# Antibody variants against a polysaccharide biosynthesis domain-containing protein

The site on this polysaccharide biosynthesis domain-containing protein mixes nonpolar side chains with glutamates, across helices, strands and loops. An antibody Fv must bury the former without stranding the latter away from water or a polar partner. All structures and outcomes here are a model's predictions, plausible but unmeasured.

Target sequence: MEGDGFVSDEARSVAFHLQAPAENYVNDPEVEFLWAMKAVEHAEVHFNLVRSVDPRTLRLTEQDDKMYSTFEASFPDFQLSPLIEDQLKSADAKEKWREWMKPLETEVADFNYATLLRIDAAGDYSENNTLIVPRLEFLVIEVARNRRGFNDGLRGKFPPTAAATA

Starting Fv: VH: QVQLVQSGAEVKKPGSSVKVSCKASGYSLSFLAISWVRQAPGQGLEWIGGIFSLFDVANYNAKFQGRVTITVDKSTTTAYMELSSLRSEDTAVYFCARPLDFFSFYGMAVWGQGTTVTVSS VL: DIQMTQSPSSLSASVGDRVTITCKASQSKIYKFAWYQQKPGKAPKFLIYAADKLASGVPDRFSGSGSGTDFTLTISSLQPEDFATYFCQQVGNGHWTFGQGTKLEIK

Here is the predicted structure of the unmutated complex.
Amino acid sequence: MEGDGFVSDEARSVAFHLQAPAENYVNDPEVEFLWAMKAVEHAEVHFNLVRSVDPRTLRLTEQDDKMYSTFEASFPDFQLSPLIEDQLKSADAKEKWREWMKPLETEVADFNYATLLRIDAAGDYSENNTLIVPRLEFLVIEVARNRRGFNDGLRGKFPPTAAATA
Amino acid sequence: QVQLVQSGAEVKKPGSSVKVSCKASGYSLSFLAISWVRQAPGQGLEWIGGIFSLFDVANYNAKFQGRVTITVDKSTTTAYMELSSLRSEDTAVYFCARPLDFFSFYGMAVWGQGTTVTVSS
Amino acid sequence: DIQMTQSPSSLSASVGDRVTITCKASQSKIYKFAWYQQKPGKAPKFLIYAADKLASGVPDRFSGSGSGTDFTLTISSLQPEDFATYFCQQVGNGHWTFGQGTKLEIK
């Protein structure tokens, strides 16, 4: 069970809400660590995907068309790359994103899960190029990035590296 | 070229605490997971715990829960592991380790030199 | 927790031999798997990641394979510098677990 992503934006990061119902919420560092690992796992799967196929052909959810059309209507001036943090994290932006999410919450089960999002679409997931956002924001931004060509240049870039020099 | 440098050897009495430091050179600790691993004499490797510094969340092997705290000071690029209520079986070499990059967080690509902690009366 | 059991616990081999070390997990809930080499008095050295990928600077005589609960490290032609203790390691459910080690000795 996912938690409500709008329970407390200021006091509790949406990134670490438990899947359990709100009445069962427990601030347990072990559970939060597990969800941090899952956020990284999700980012790896996503990054491998956008680097391995033509991003313009990708479907991230069954709701992609609905998400994209409502995003275009609600956020006509949103900068997709690099992201402008105030368009995601300011008080006004958070309220607008919350209103945009409401009709979609019943259609995307993990809508408020903590999700890693690249700031510059041409870059990798790195310290200087990563934000934490609700899953629905990640989904629509990456759908828009795919459709508008911001992810086109990723194929064959940033191959995995695993080791320090011997 | 890039290294993790740990604090020096410690001799401790049972019931006391030890705090081992691990300073990164050429790395940021703000994004990467840091793990602590120990090795008792003649024994294998034992994971103590780790921290995702980006999320400021730590997790511990249940064996050490309640006795260990792992933290990161990003301003000095230094990680710490504090183990309390020491026993003679805590005598070991303590290593810090980190991954090379974000998606290899499970792999311990870079290791500190180890810190010998001896617990004896 | 997931236990990792290595086989054999030790073995003797000669330079040029092909050696296989196995590691079996008690459960299949493993996200990622790695191998490490450790020489006496030294920190472990990262050897294999993602079950089958060589870490940078590791000679191609080393290889890894496996999935689910069964994993294998192979050294195709032993060199004098390969005599060491080898550890497998998994991560799953927020915890890291090492195997007990396999000591590879010169015959």

The prefixes H: and L: mark the binder's heavy and light chains, and unprefixed residues are the target's. Numbering is sequential along each chain.

## 1. H:A58F, H:F103T and L:K32H

H:Phe103, in CDR-H3, rests against Ala43, Glu44, Phe47 and Tyr125. H:Ala58 grazes Pro29 and Phe33, and L:Lys32 has no lasting contact. These replacements are predicted to leave the binder holding the target far less tightly, so the start is retained. The variant cannot be placed reliably, although threonine plausibly covers too little of the ring's patch.

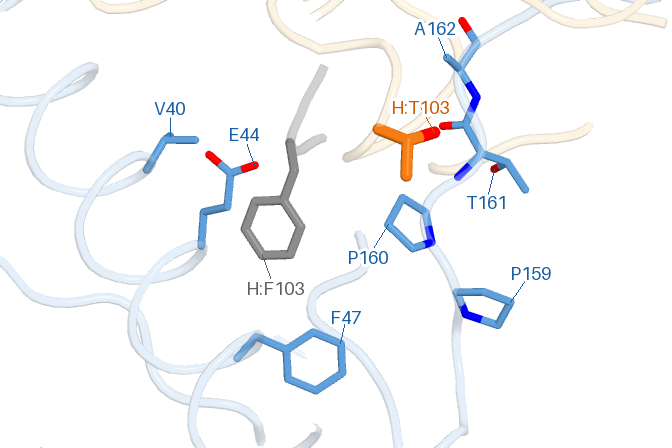
H:F103T is overlaid on the earlier pose, old side chain gray and new orange, with target residues including Glu44 and Phe47 in blue. Only one of the repeated predictions is pictured each time, with dashes for its possible hydrogen bonds; the discussion ignores those that don't recur across predictions.

## 2. H:S30N and H:F31S

Both original CDR-H1 residues only brush Glu127. Relative to the start, the pair seems to favor complex formation, and it is carried forward. H:Asn30 meets Ser126 and H:Ser31 still brushes Glu127, while L:Ser56 leaves Ala163. The added loop contact may help, as may removing a little-used hydrophobic ring.

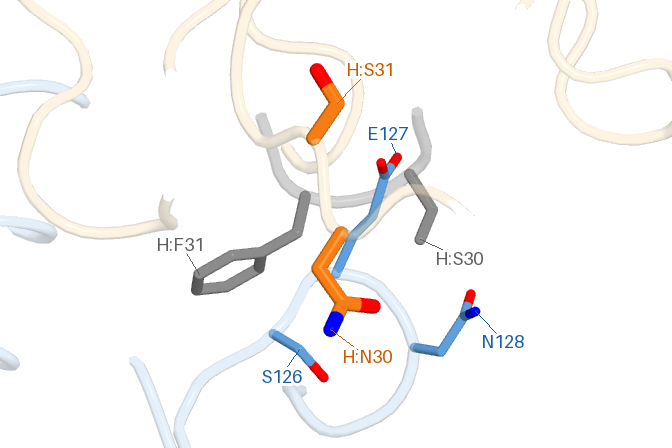
H:S30N and H:F31S appear beside Ser126 and Glu127, with the old binder overlaid on the new pose.

## 3. H:A33F, H:G50A and L:Y31M

H:Ala33 lacks a steady partner, H:Gly50 grazes the target's Phe33, and L:Tyr31 touches Met37 and hydrogen-bonds to Glu41. In terms of predicted binding, the trio makes the binder superior to the best design so far, and it is kept. H:Phe33 now meets the target's Phe33 and H:Phe52 reaches Val40, which H:Leu32 releases. H:Ala50 and L:Met31 make only light contact. The aromatic pairing may outweigh the lost hydrogen bond.

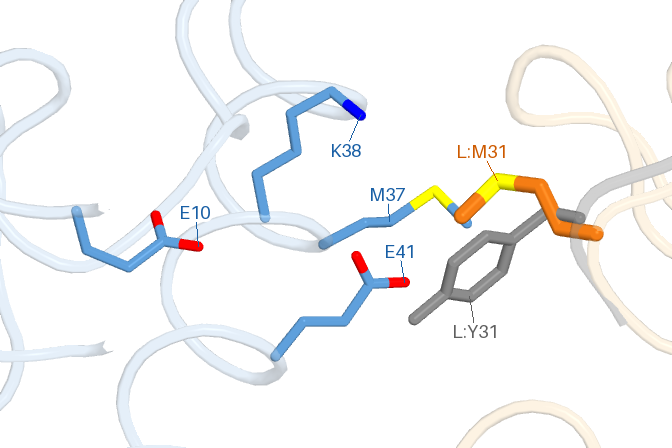
L:Y31M is shown with Met37 and Glu41.

## 4. H:N59Y

H:Asn59, in CDR-H2, lies against Phe33. The replacement is expected to leave binding far weaker and is dropped. Tyrosine keeps that contact, adds Pro29 and hydrogen-bonds to Glu30, so the contacts do not explain the loss.

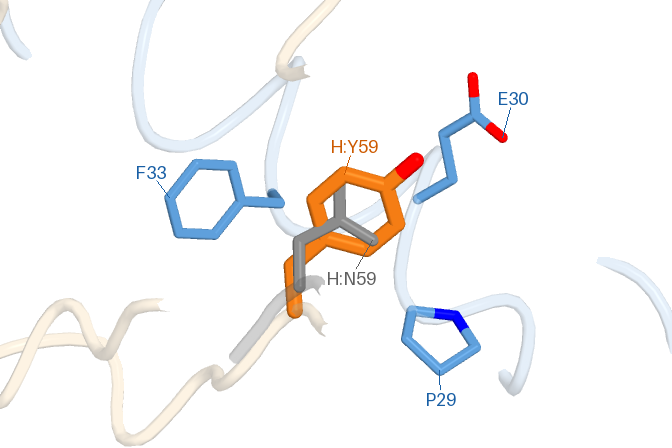
H:N59Y is shown with Pro29, Glu30 and Phe33.

## 5. H:L32F

H:Leu32, in CDR-H1, rests on Glu127. Relative to the best design so far, the replacement seems to leave complex formation about unchanged, and leucine stays. Phenylalanine adds Val40, perhaps to little effect because H:Phe52 already covers it.

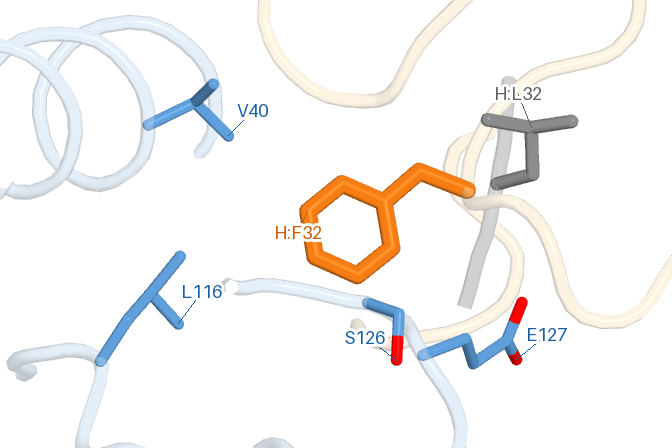
H:L32F appears near Val40 and Glu127.

## 6. H:S31D, H:F52L and H:L54F

H:Ser31 grazes Glu127. In CDR-H2, H:Phe52 covers Phe33, Ala36, Met37 and Val40, and H:Leu54 touches Leu116 and Thr130. These replacements are predicted to make an inferior binder and are discarded. H:Asp31 hydrogen-bonds to the Glu127 backbone, but H:Leu52 loses Met37 and Val40, H:Phe54 trades Leu116 for Glu127 and Ile132, and H:Phe33 loses its aromatic partner. Thinner coverage of the helix is a likely cause.

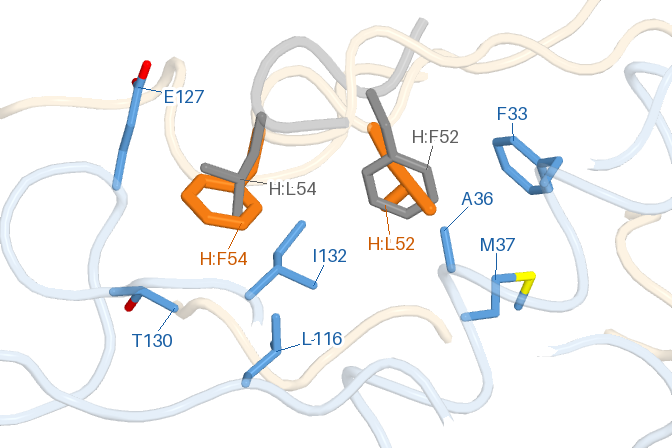
H:L54F and H:F52L are shown with Phe33, Met37, Thr130 and Ile132.

## 7. H:F55L, H:F103V and L:Y49W

H:Phe55 spans Ala36, Ala39, Val40, Leu116 and Ile132. H:Phe103 occupies the Phe47 patch, and framework residue L:Tyr49 brushes Ala162. The variant is predicted to bind less tightly, and it is set aside. H:Leu55 retains only Ile132, and H:Val103 scarcely reaches Glu44 and Phe47. Smaller aliphatic groups apparently underfill these surfaces, even as L:Trp49 settles against Pro160 and Ala162.

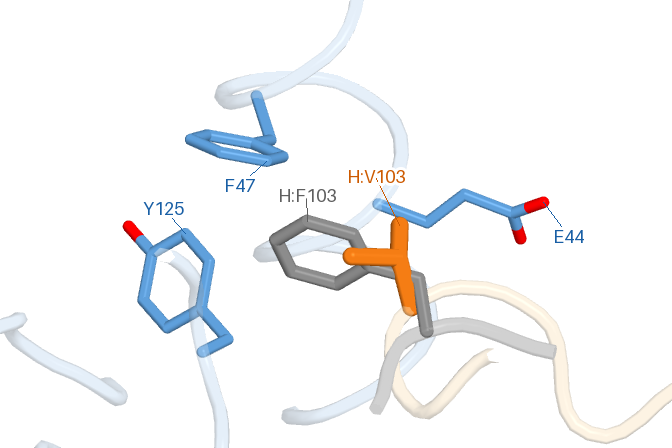
H:F103V appears with Glu44, Phe47 and Tyr125, the old binder overlaid on the new pose.

## 8. H:F52M

H:Phe52 lies along the helix from Phe33 to Val40. The replacement seems to leave complex formation largely unaffected and is not adopted. Methionine gives up Val40 but keeps Phe33, Ala36 and Met37, suggesting that a long, flexible nonpolar chain can stand in for the ring.

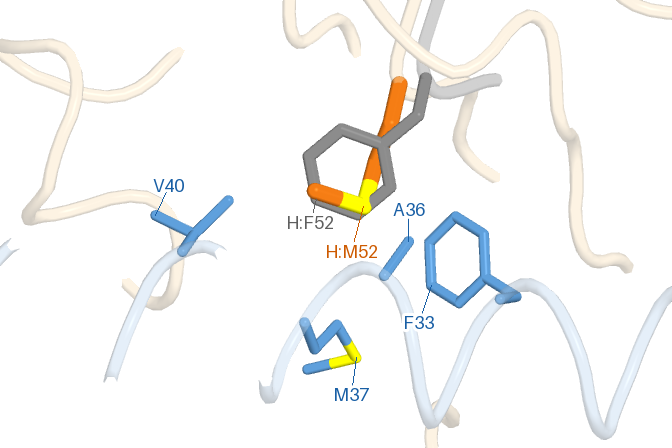
H:F52M is shown with Phe33, Ala36, Met37 and Val40.

## 9. H:S31T, H:F52M and H:L100F

H:Ser31 grazes Glu127, H:Phe52 covers the helix, and H:Leu100 in CDR-H3 has no persistent contact. In modelled binding, the variant is on par with the best design so far, which stands. H:Thr31 remains peripheral and H:Met52 behaves as before. H:Phe100 gains Thr161, Ala163 and Ala164, near a chain end that may be too mobile to reward packing.

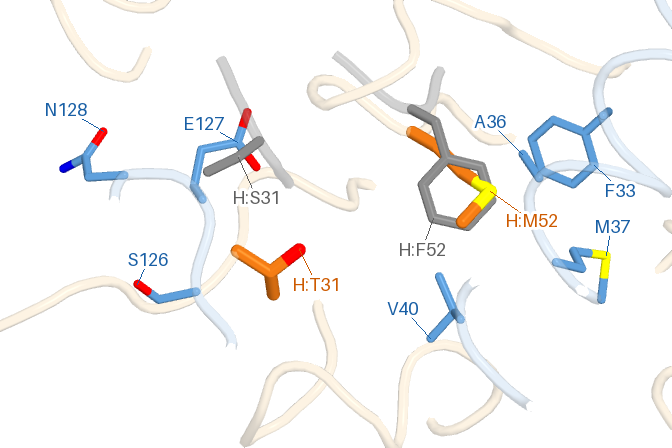
H:F52M and H:S31T appear with Phe33, Met37 and Glu127.

## 10. H:N30H

H:Asn30 at this stage just brushes Glu127. The binder is expected to hold the target about as tightly with histidine, so asparagine stays. H:His30 skims Ser126 and Glu127, consistent with an edge position that accepts either polar group.

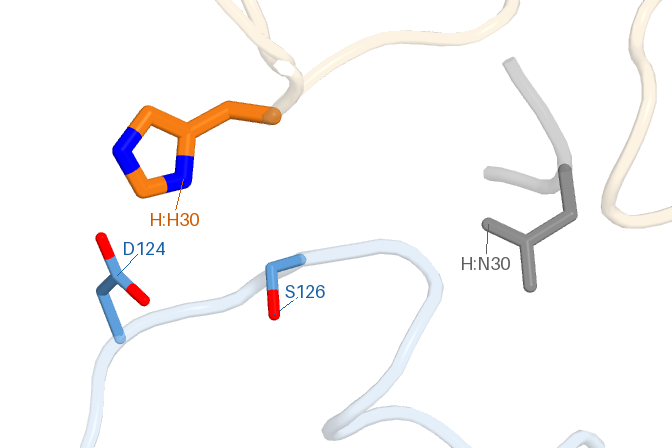
H:N30H appears near Asp124 and Ser126, with the old binder overlaid on the new pose.

## 11. H:A50K, H:L54D and L:G94F

H:Ala50 grazes Phe33, H:Leu54 rests on Leu116 and Thr130, and L:Gly94 in CDR-L3 skims Phe33, Leu34 and Met37. The replacements seem to disfavor complex formation strongly and are rejected. No dependable bound structure emerges. Charges beside nonpolar surface and a ring in glycine's space are both possible causes.

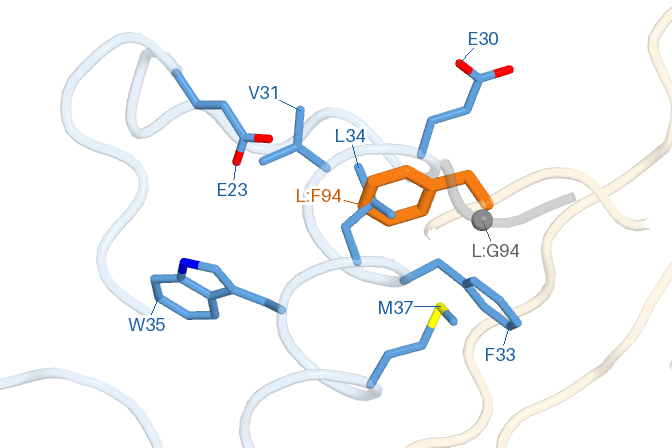
L:G94F is overlaid on the earlier pose beside Phe33, Leu34 and Met37.

## 12. H:A50G

H:Ala50, introduced in step 3, lightly touches Phe33. In computed binding, restoring glycine makes the binder superior to the best design so far, and it is carried forward. The local contact is unchanged, but H:Asn30 meets Ser126 and hydrogen-bonds to the Tyr125 backbone, while H:Phe103 takes over Val40 from H:Phe102. Removing the methyl group may let the loops seat better.

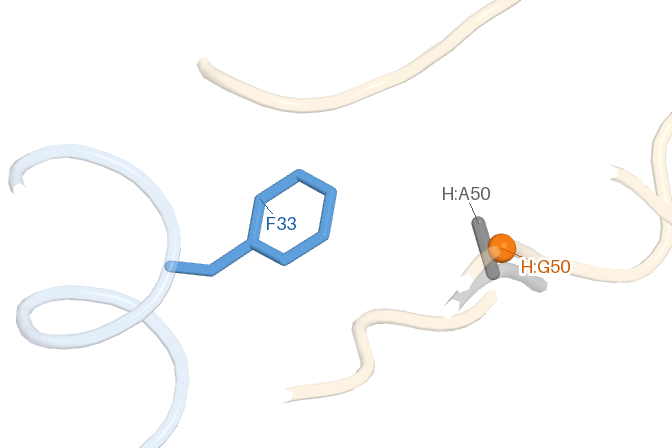
H:A50G is shown beside the target's Phe33.

## 13. H:F33A, H:F52M and H:A58T

H:Phe33 pairs with the target's Phe33, H:Phe52 covers the helix, and H:Ala58 grazes Pro29 and Phe33. The variant is predicted to bind far less tightly, and it is dropped. H:Ala33 loses contact, H:Met52 gives up Val40, and H:Thr58 remains marginal. Because H:F52M alone is about neutral in step 8, the lost aromatic pairing is a likelier cause, though H:A58T cannot be excluded.

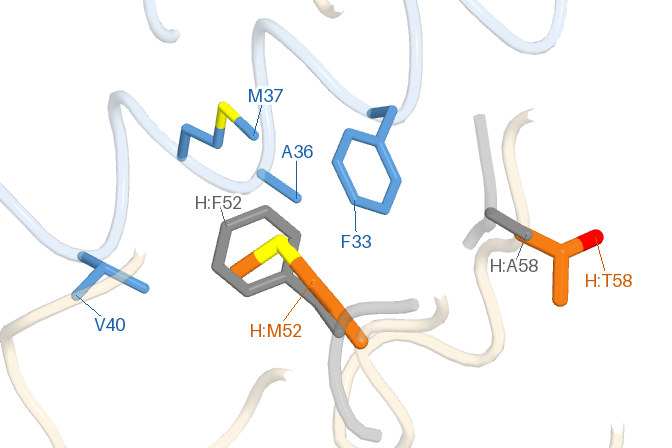
H:F52M and H:A58T appear with Phe33, Ala36, Met37 and Val40.

## 14. H:F102W, H:F103W and L:M31K

H:Phe102 touches Leu116, Tyr125 and Ser126, H:Phe103 fills the Phe47 patch, and L:Met31 rests on Met37. Relative to the best design so far, the replacements seem to disfavor complex formation and are not kept. H:Trp102 leaves Leu116 for the Phe47 patch, H:Trp103 holds only Glu44 and Thr161, and H:Asn30 loses its loop contacts. The larger rings may displace CDR-H3 at a cost exceeding any gain from a new salt bridge between L:Lys31 and Glu41.

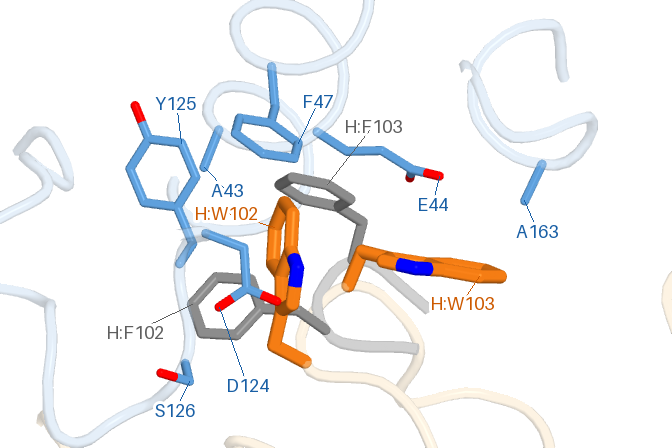
H:F102W and H:F103W are shown with Glu44, Phe47 and Tyr125.

## 15. H:L54H, H:N59W and L:H95K

H:Leu54 lies against Glu127, Thr130 and Ile132, H:Asn59 touches Phe33, and L:His95 brushes Glu30. The trio is expected to make a far inferior binder and is discarded. H:His54 hydrogen-bonds to the backbone of Glu127 and Thr130 but loses Ile132, L:Lys95 finds no stable partner, and H:Asn30 loses its hydrogen bond. H:Trp59 adds Pro29 and Glu30, as tyrosine does in step 4, again suggesting that a large ring is poorly tolerated there.

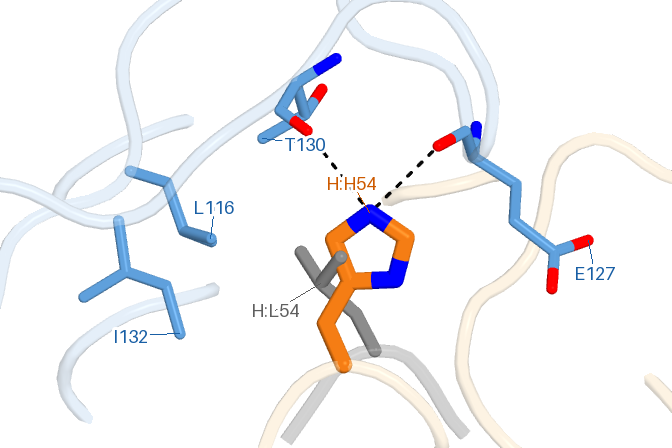
H:L54H appears with Leu116, Glu127, Thr130 and Ile132.

## 16. H:L32H and H:F55S

H:Leu32 rests on Glu127, and H:Phe55 bridges Ala36, Ala39, Leu116 and Ile132. The pair leaves predicted binding far weaker and is rejected. H:His32 gains a hydrogen bond to the Tyr125 backbone as H:Asn30 loses its own, and H:Ser55 only skims Ile132. Serine likely leaves the nonpolar surface between helix and strands uncovered.

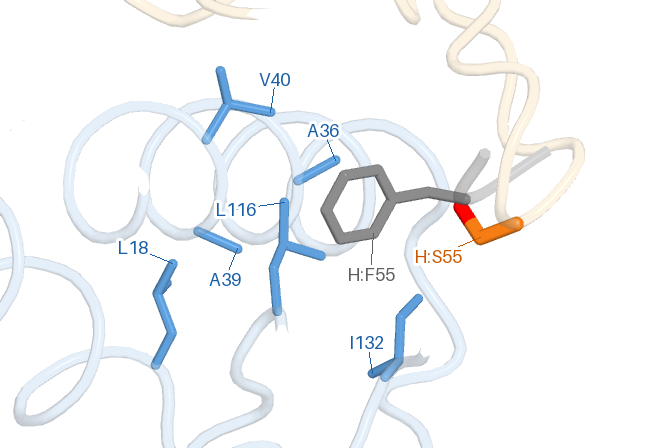
H:F55S is shown with Ala36, Ala39, Leu116 and Ile132.

## What the target wants from a binder

The best design overall comes from step 12. It carries H:S30N, H:F31S, H:A33F and L:Y31M, and is predicted to bind far better than the start, through a confidently modelled interface.

Final Fv: VH: QVQLVQSGAEVKKPGSSVKVSCKASGYSLNSLFISWVRQAPGQGLEWIGGIFSLFDVANYNAKFQGRVTITVDKSTTTAYMELSSLRSEDTAVYFCARPLDFFSFYGMAVWGQGTTVTVSS VL: DIQMTQSPSSLSASVGDRVTITCKASQSKIMKFAWYQQKPGKAPKFLIYAADKLASGVPDRFSGSGSGTDFTLTISSLQPEDFATYFCQQVGNGHWTFGQGTKLEIK

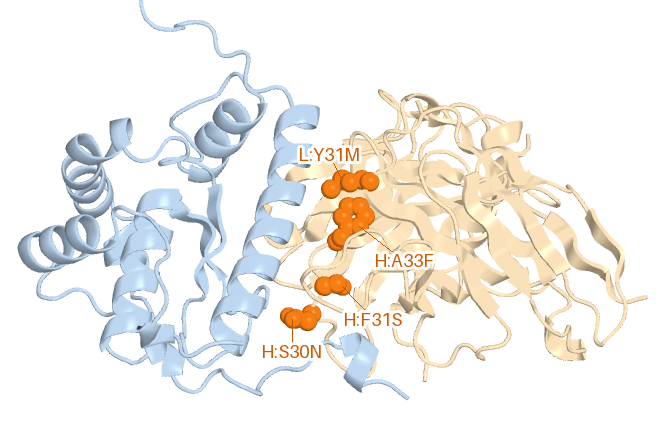
The final complex shows the target in pale blue and the binder in pale orange, with side chains that differ from the start as orange spheres.

The predictions favor a core of phenylalanines: H:Phe33 and H:Phe52 on the helical face around the target's Phe33, H:Phe55 between helix and strands, H:Phe102 against Leu116 and Tyr125, and H:Phe103 on the Phe47 patch. Methionine can substitute for H:Phe52. Around this core they favor H:Gly50, a nonpolar H:Leu54 beside Ile132, and compact polar residues such as H:Asn30 and H:Ser31 facing the Tyr125 to Glu127 loop.

They disfavor a large ring in place of H:Asn59. On the less direct evidence of combined replacements, they also disfavor shrinking the core rings, enlarging both H:Phe102 and H:Phe103 to tryptophan, and setting charges against nonpolar surface. Added contacts alone do not reliably improve predicted binding.